# Reviewing a minibinder against an ArsR family regulator

The binder covered a largely hydrophobic surface of an ArsR family transcriptional regulator from Aminomonas paucivorans, formed by helices near the two ends of the target chain and their adjoining loops. All structures and all gains or losses in binding described here came from computation, with no experiment to confirm them.

Target sequence: MTEPHEPHLDLDTCTDLLKALAHPVRLRMVLALEGGERCACELADLSPCDRTTSSKHLAVLREAGIVEDRREGTRILYSLKLSCVLSMLRCVNRFADPASDPGGCACSLPKEEPQRRKES

Starting binder: PREMIDELNKILADPPEDYTGESTGILVLLTAHFFRMMGMLSHKEAREFANRAKRLIREARNQ

Computed backbone of the complex, before any changes:
Amino acid sequence: MTEPHEPHLDLDTCTDLLKALAHPVRLRMVLALEGGERCACELADLSPCDRTTSSKHLAVLREAGIVEDRREGTRILYSLKLSCVLSMLRCVNRFADPASDPGGCACSLPKEEPQRRKES
Amino acid sequence: PREMIDELNKILADPPEDYTGESTGILVLLTAHFFRMMGMLSHKEAREFANRAKRLIREARNQ
């Protein structure tokens, strides 16, 4: 059964997504959205870069499908569209620190049981 | 696995446009982890690239 998975494993598409995440400012913006949506001005304040540069970073994330935006009056609010990226980033942190994971990163978070029911 | 190693080495040798050393290191770290998670790269191979990526990030931040 390989037919349904070939489009999901396109390395070029995955690499483009990773390129969108591979910037310290964009990582901070993505992490800041963990708690919910934030306005463009709040995300711009996460870095000392100007608003034009911040808008370019948000556009990169939006074009990659990582975030989405909506208008609320005169403000633009951003939220995570691809929320699984947070789990991936946490796993990358554990993977990057070999002292915190004796066998390396044993993370297989994309393949969870349907009834994991972990609330703590 | 050789295709994934070749891809990671290509990123290191010819980074995407406008990438700094820090962004290049982050990309390598993310990509190596992604390939490991998908079973396309061994843990040892992915860790070797992660260590190279961390050195790039550290060096870029110290400049």
């Amino acid at each position: 059964m390989t037919e349904p998975h070939e489009p999901h494993l396109d390395l070029d598409t995955c690499t483009d997504l990773l390129k969108a995440l591979a910037h310290p400012v964009r990582l901070r913006m993505v992490l800041a959205l963990e708690g919910g949506e934030r306005c463009a001005c709040e995300l711009a304040d996460l870095s000392p870069c100007d608003r034009t540069t911040s808008s370019k970073h948000l556009a990169v994330l939006r074009e990659a499908g990582i975030v989405e935006d909506r208008r609320e009056g005169t403000r633009i609010l951003y939220s995570l569209k691809l929320s699984c990226v947070l789990s991936m980033l946490r796993c990358v942190n554990r993977f990057a620190d070999p002292a915190s994971d004796p066998g390396g990163c044993a993370c297989s978070l994309p393949k969870e049981e349907p009834q994991r029911r972990k609330e703590s | 696995p050789r295709e994934m190693i070749d891809e990671l080495n290509k990123i290191l040798a010819d980074p995407p446009e406008d990438y700094t050393g820090e962004s290049t290191g982050i990309l390598v770290l993310l990509t190596a982890h992604f390939f490991r998670m998908m079973g396309m790269l061994s843990h040892k191979e992915a860790r070797e690239f992660a260590n190279r990526a961390k050195r790039l990030i550290r060096e870029a931040r110290n400049q």

The 63-residue binder laid its second helix across the target, from L11 through P24 on one side and C91 through A96 on the other. Its third helix sat beside target F95 and A96. Each candidate was built from, and compared with, the best design so far, called the template.

## 1. Positions 22, 26 and 40

The first candidate changed E to D at position 22, I to K at position 26 and M to Q at position 40. Binder E22 had rested on target P24, I26 on target A22, P24 and L27, and M40 on target L11.

Predicted affinity fell sharply, and no reliable bound arrangement emerged. Putting a charge into the hydrophobic contact at position 26 may have been costly, but the three effects could not be separated.

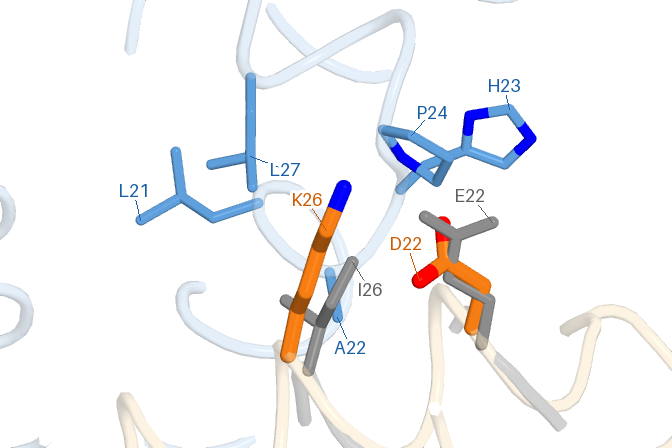
I to K at position 26 and E to D at position 22, overlaid on the template's pose near target A22, P24 and L27, with old side chains gray, new ones orange and target residues blue. In every panel, a dashed line is a polar contact in that particular model; some don't hold up in repeat predictions, and the text doesn't count them.

## 2. Position 35

F to Y at position 35 added a hydroxyl to a second-helix ring that only grazed target L11.

The replacement was predicted to be advantageous, and this candidate became the template. Y35 made no persistent contact with the target, so the contacts did not explain the gain.

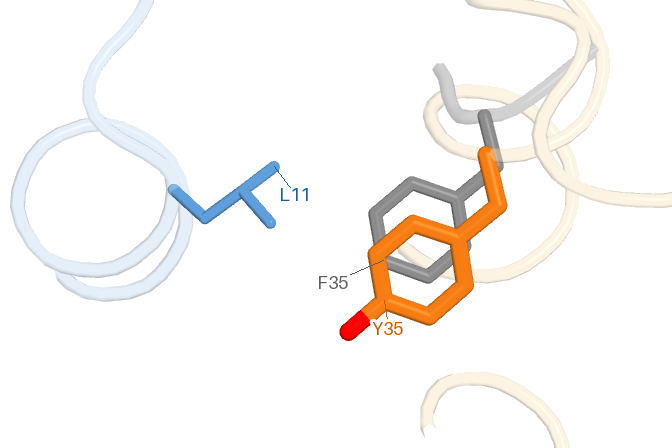
F to Y at position 35, with target L11.

## 3. Position 30

L to I at position 30 altered a central residue of the second helix, seated against target L21, A22 and V92.

The result was a large predicted loss. I30 kept target V92 but touched L18 in place of L21 and A22. Binder S23 also lost a hydrogen bond to the backbone of target A22, and binder M40 left target L11. Isoleucine branches closer to the backbone than leucine, which probably changed how the helix sat.

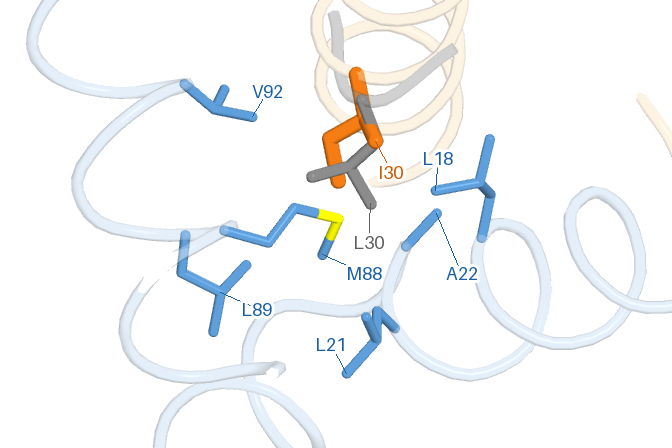
L to I at position 30, among target L18, L21, A22 and V92.

## 4. Positions 19, 27 and 34

This candidate combined Y to L at position 19, L to F at position 27 and F to Y at position 34. Binder Y19, in a loop, had hydrogen-bonded to the backbone of target K19. Binder L27 had lain against target L18, K19 and A22, and F34 against target L9, L11, C14 and L18.

Predicted affinity was lower. L19, unable to make that hydrogen bond, only brushed target A22. F27 added target T15 to its contacts, while Y34 kept only C14 and L18, and binder M38 lost target L9. Thinner packing around L9 and L11 may have contributed, though no replacement was isolated.

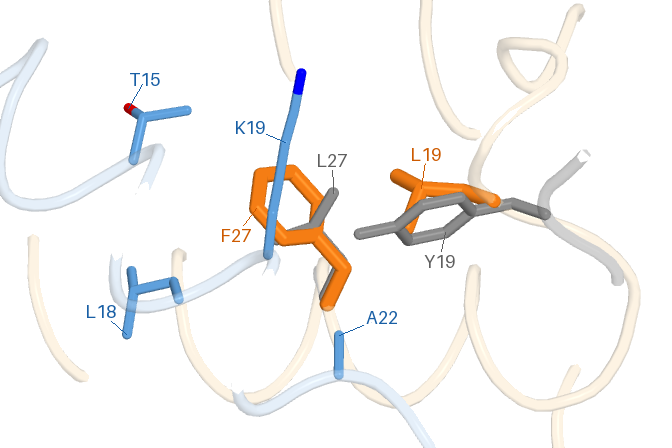
L to F at position 27 and Y to L at position 19, beside target T15, L18, K19 and A22.

## 5. Position 30

L to W at position 30 put a double ring where leucine had met target L21, A22 and V92.

This was predicted to be severely damaging, and the binder had no dependable placement. Taken with the isoleucine result, it suggested a site that required leucine's size and shape as well as its hydrophobicity.

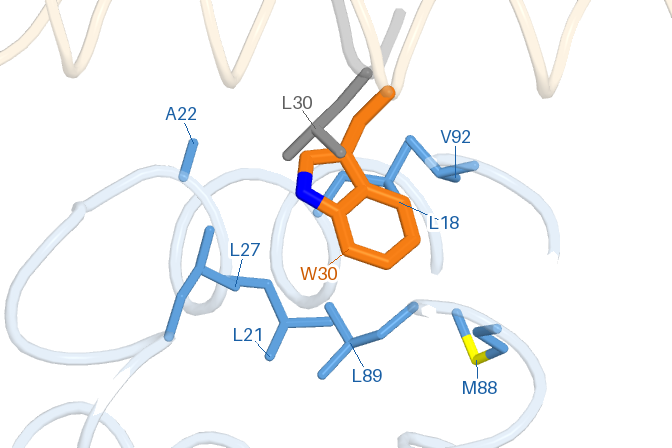
L to W at position 30, with target L18, L21, A22, L89 and V92.

## 6. Position 50

A to P at position 50 changed a third-helix residue whose methyl group touched target F95.

Predicted affinity fell. P50 still met F95, but binder A46 no longer did, and binder M40 lost target L11. Proline lacks the backbone hydrogen needed for helical bonding and may have distorted the helix.

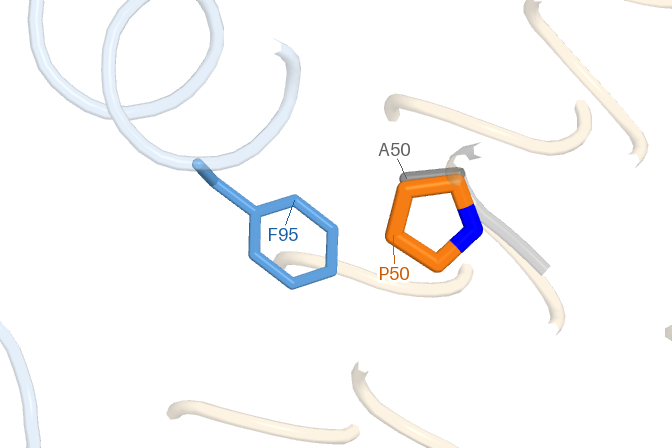
A to P at position 50, against target F95.

## 7. Positions 19, 33 and 43

The replacements were Y to W at position 19, H to Y at position 33 and H to E at position 43. Binder Y19 had bonded to the backbone of target K19, and H33 had contacted target C91, V92 and F95. H43, in the third helix, had no lasting target contact.

Together they gave a predicted gain and were carried into the template. W19 traded the hydrogen bond for packing against target K19 and A22, Y33 kept histidine's partners, and E43 stayed clear of the target. Larger aromatic rings plausibly covered the nonpolar surface better, but none of the three could be credited alone.

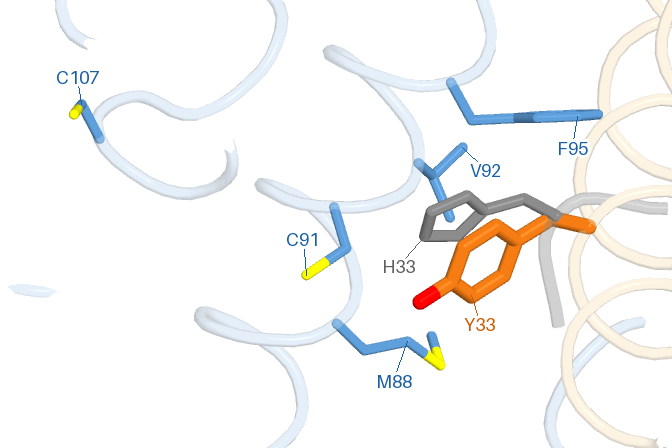
H to Y at position 33, near target M88, C91, V92 and F95.

## 8. Positions 26, 31 and 47

Here the changes were I to L at position 26, T to V at position 31 and R to I at position 47. Binder I26 had covered target A22, H23, P24 and L27, T31 had skimmed target L18, and R47 had hydrogen-bonded to the backbone of target F95.

Predicted affinity was much lower, with no trustworthy model of the complex. An isoleucine side chain cannot make arginine's hydrogen bond, and leucine may have fitted position 26 poorly, but the cause remained unresolved.

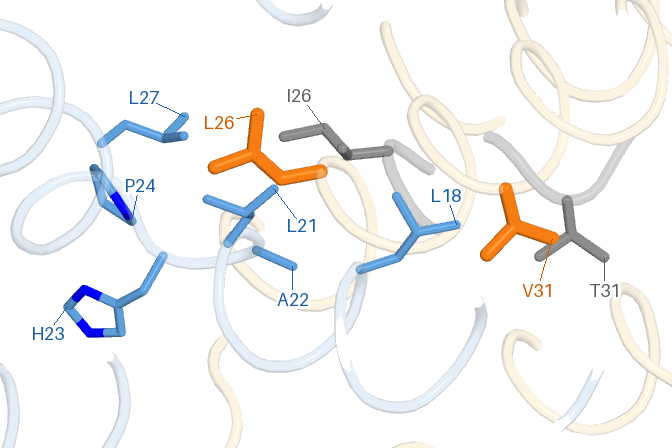
I to L at position 26 and T to V at position 31, with target L18, A22, H23, P24 and L27.

## 9. Position 23

S to T at position 23 added a methyl group to a second-helix residue that hydrogen-bonded to the backbone of target A22.

A large predicted loss followed. T23 touched A22 without forming the bond. Binder I26 lost target H23, while binder Y33 picked up target M88. The extra methyl probably kept the hydroxyl out of bonding position and shifted the helix.

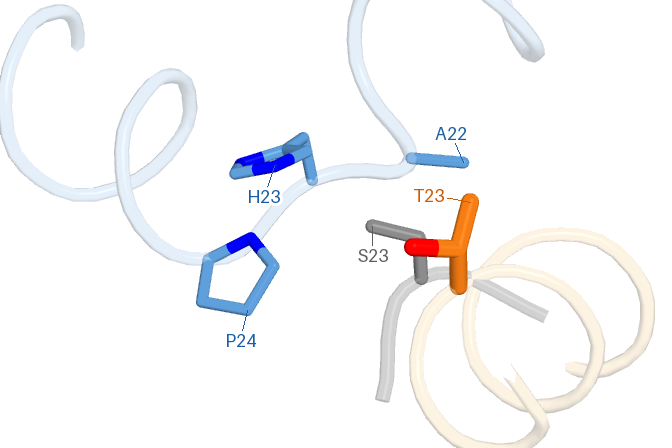
S to T at position 23, beside target A22, H23 and P24.

## 10. Position 27

L to R at position 27 introduced a positive charge where the binder had lain against target L18, K19 and A22.

Predicted affinity dropped steeply, and the binder's placement became uncertain. A charged group was probably ill suited to this mostly nonpolar patch, particularly beside the target's lysine.

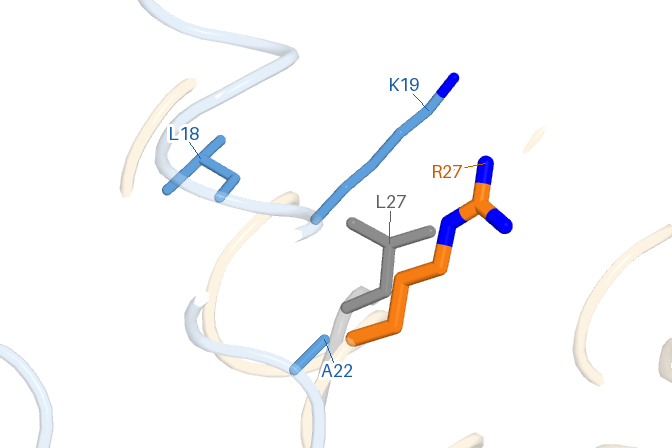
L to R at position 27, facing target L18, K19 and A22.

## 11. Position 22

E to V at position 22 replaced the second-helix glutamate that rested on target P24.

This was predicted to be highly damaging and yielded no convincing complex. Valine and the aspartate tried earlier are both shorter than glutamate and less favorable within helices, so reach or helix stability may have mattered.

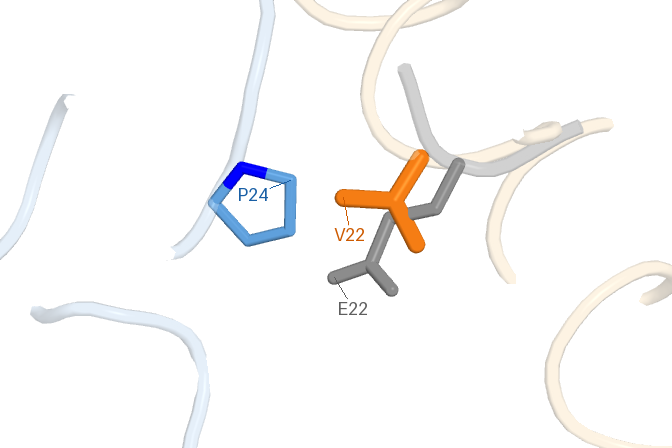
E to V at position 22, overlaid on the template's pose beside target P24.

## 12. Position 50

A to E at position 50 placed a longer, acidic side chain where alanine had touched target F95.

The predicted loss was large, and no bound position could be assigned with confidence. As with proline, the close approach of the third helix was probably disturbed, here by bulk and charge against an aromatic ring.

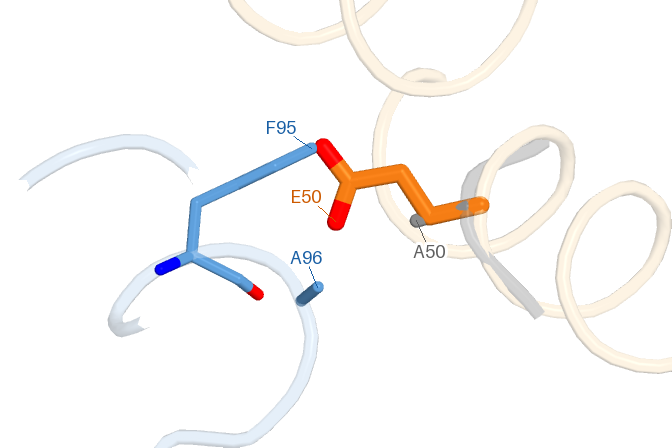
A to E at position 50, overlaid on the template's pose near target F95 and A96.

## 13. Position 46

A to S at position 46 added a hydroxyl to the other third-helix alanine touching target F95.

The replacement was predicted to be tolerated, with essentially no change, and the template kept alanine. S46 preserved the F95 contact, presumably because serine was small enough to fit.

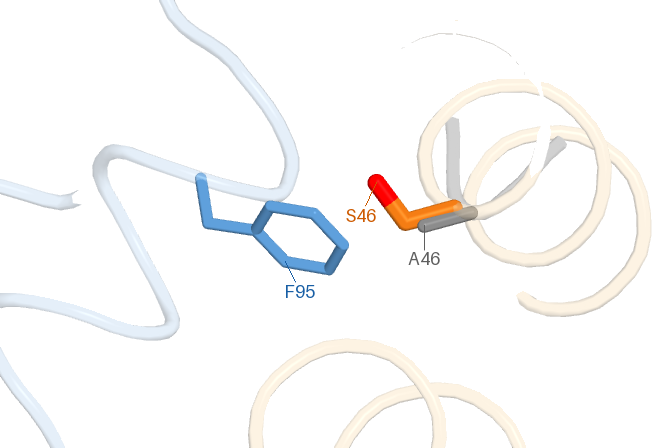
A to S at position 46, against target F95.

## 14. Positions 34, 50 and 54

This candidate carried F to H at position 34, A to L at position 50 and K to L at position 54. Binder F34 had covered target L11, C14 and L18, and A50 had touched target F95. K54 had lain against target A96 and hydrogen-bonded to its backbone.

Predicted affinity was far lower, and the modelled binder found no reliable seat. A more polar ring at 34, crowding at 50 and a missing hydrogen bond donor at 54 were all possible causes.

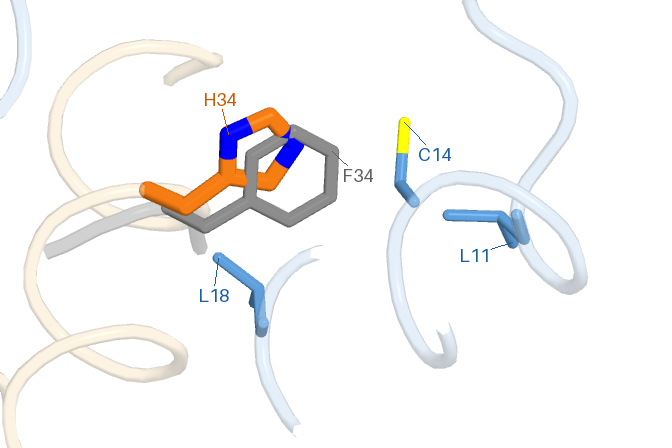
F to H at position 34, overlaid on the template's pose near target L11, C14 and L18.

## 15. Position 7

E to Y at position 7 changed a first-helix residue that had no regular contact with the target.

Predicted affinity rose, and the candidate became the template. Y7 lightly touched target T15 and K19. The ring may have extended the edge of the interface, although such faint contact explained little.

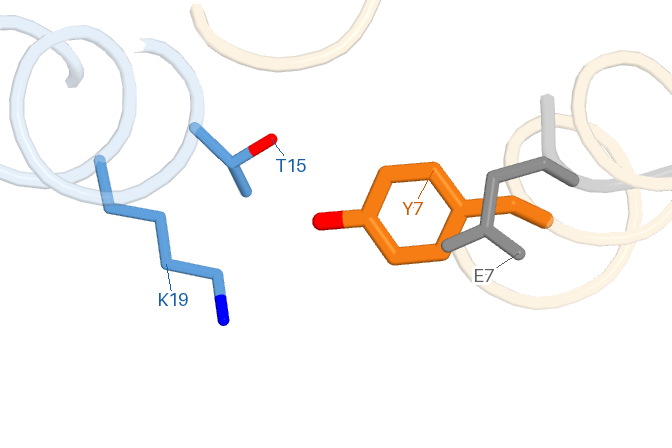
E to Y at position 7, near target T15 and K19.

## 16. Position 46

A to M at position 46 lengthened the small side chain next to target F95.

This was predicted to be strongly damaging. M46 still touched F95, but the second helix suffered: binder L29 lost target F95, L30 lost target A22, and M37 lost target L109. Since serine had been tolerated, methionine's bulk probably pushed the surfaces apart.

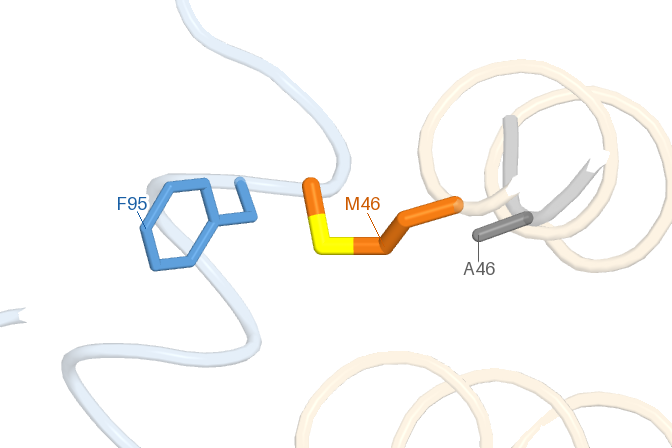
A to M at position 46, beside target F95.

## The resulting design and the target's preferences

The best design was candidate 15, with a confidently modelled interface and much higher predicted affinity than the start. It retained E to Y at position 7, Y to W at position 19, H to Y at position 33, F to Y at position 35 and H to E at position 43.

Final binder: PREMIDYLNKILADPPEDWTGESTGILVLLTAYFYRMMGMLSEKEAREFANRAKRLIREARNQ

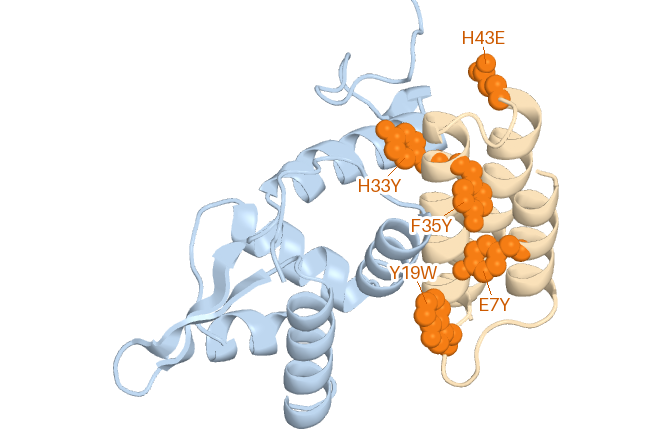
The whole final complex, with the target pale blue, the binder pale orange and side chains that differ from the start as orange spheres.

The predictions favored a closely fitted hydrophobic face on the binder's second helix: I26, L27, L29, L30 and F34, covering the target from L11 to L27 and around V92. The evidence was clearest for leucine at 30 and against arginine at 27, since 26 and 34 changed only in combinations and 29 was untested. Binder S23 and E22 were best left in place, serine bonding to the backbone of target A22 and glutamate resting on target P24.

Against target F95, the predictions favored small binder residues: alanine or serine at 46 and alanine at 50. Binder R47 and K54 bonded to the backbone of target F95 and A96, while R36 formed a salt bridge with target E112 and M37 met target L109 and P110, though none was tested alone.

Predicted gains came with aromatic residues at binder positions 7 and 35 on the margins, and at 19 and 33 as part of one combination. The changes to avoid were charge on the hydrophobic face, branching near the backbone at 22, 23 or 30, bulk at 30, 46 or 50, and proline at 50.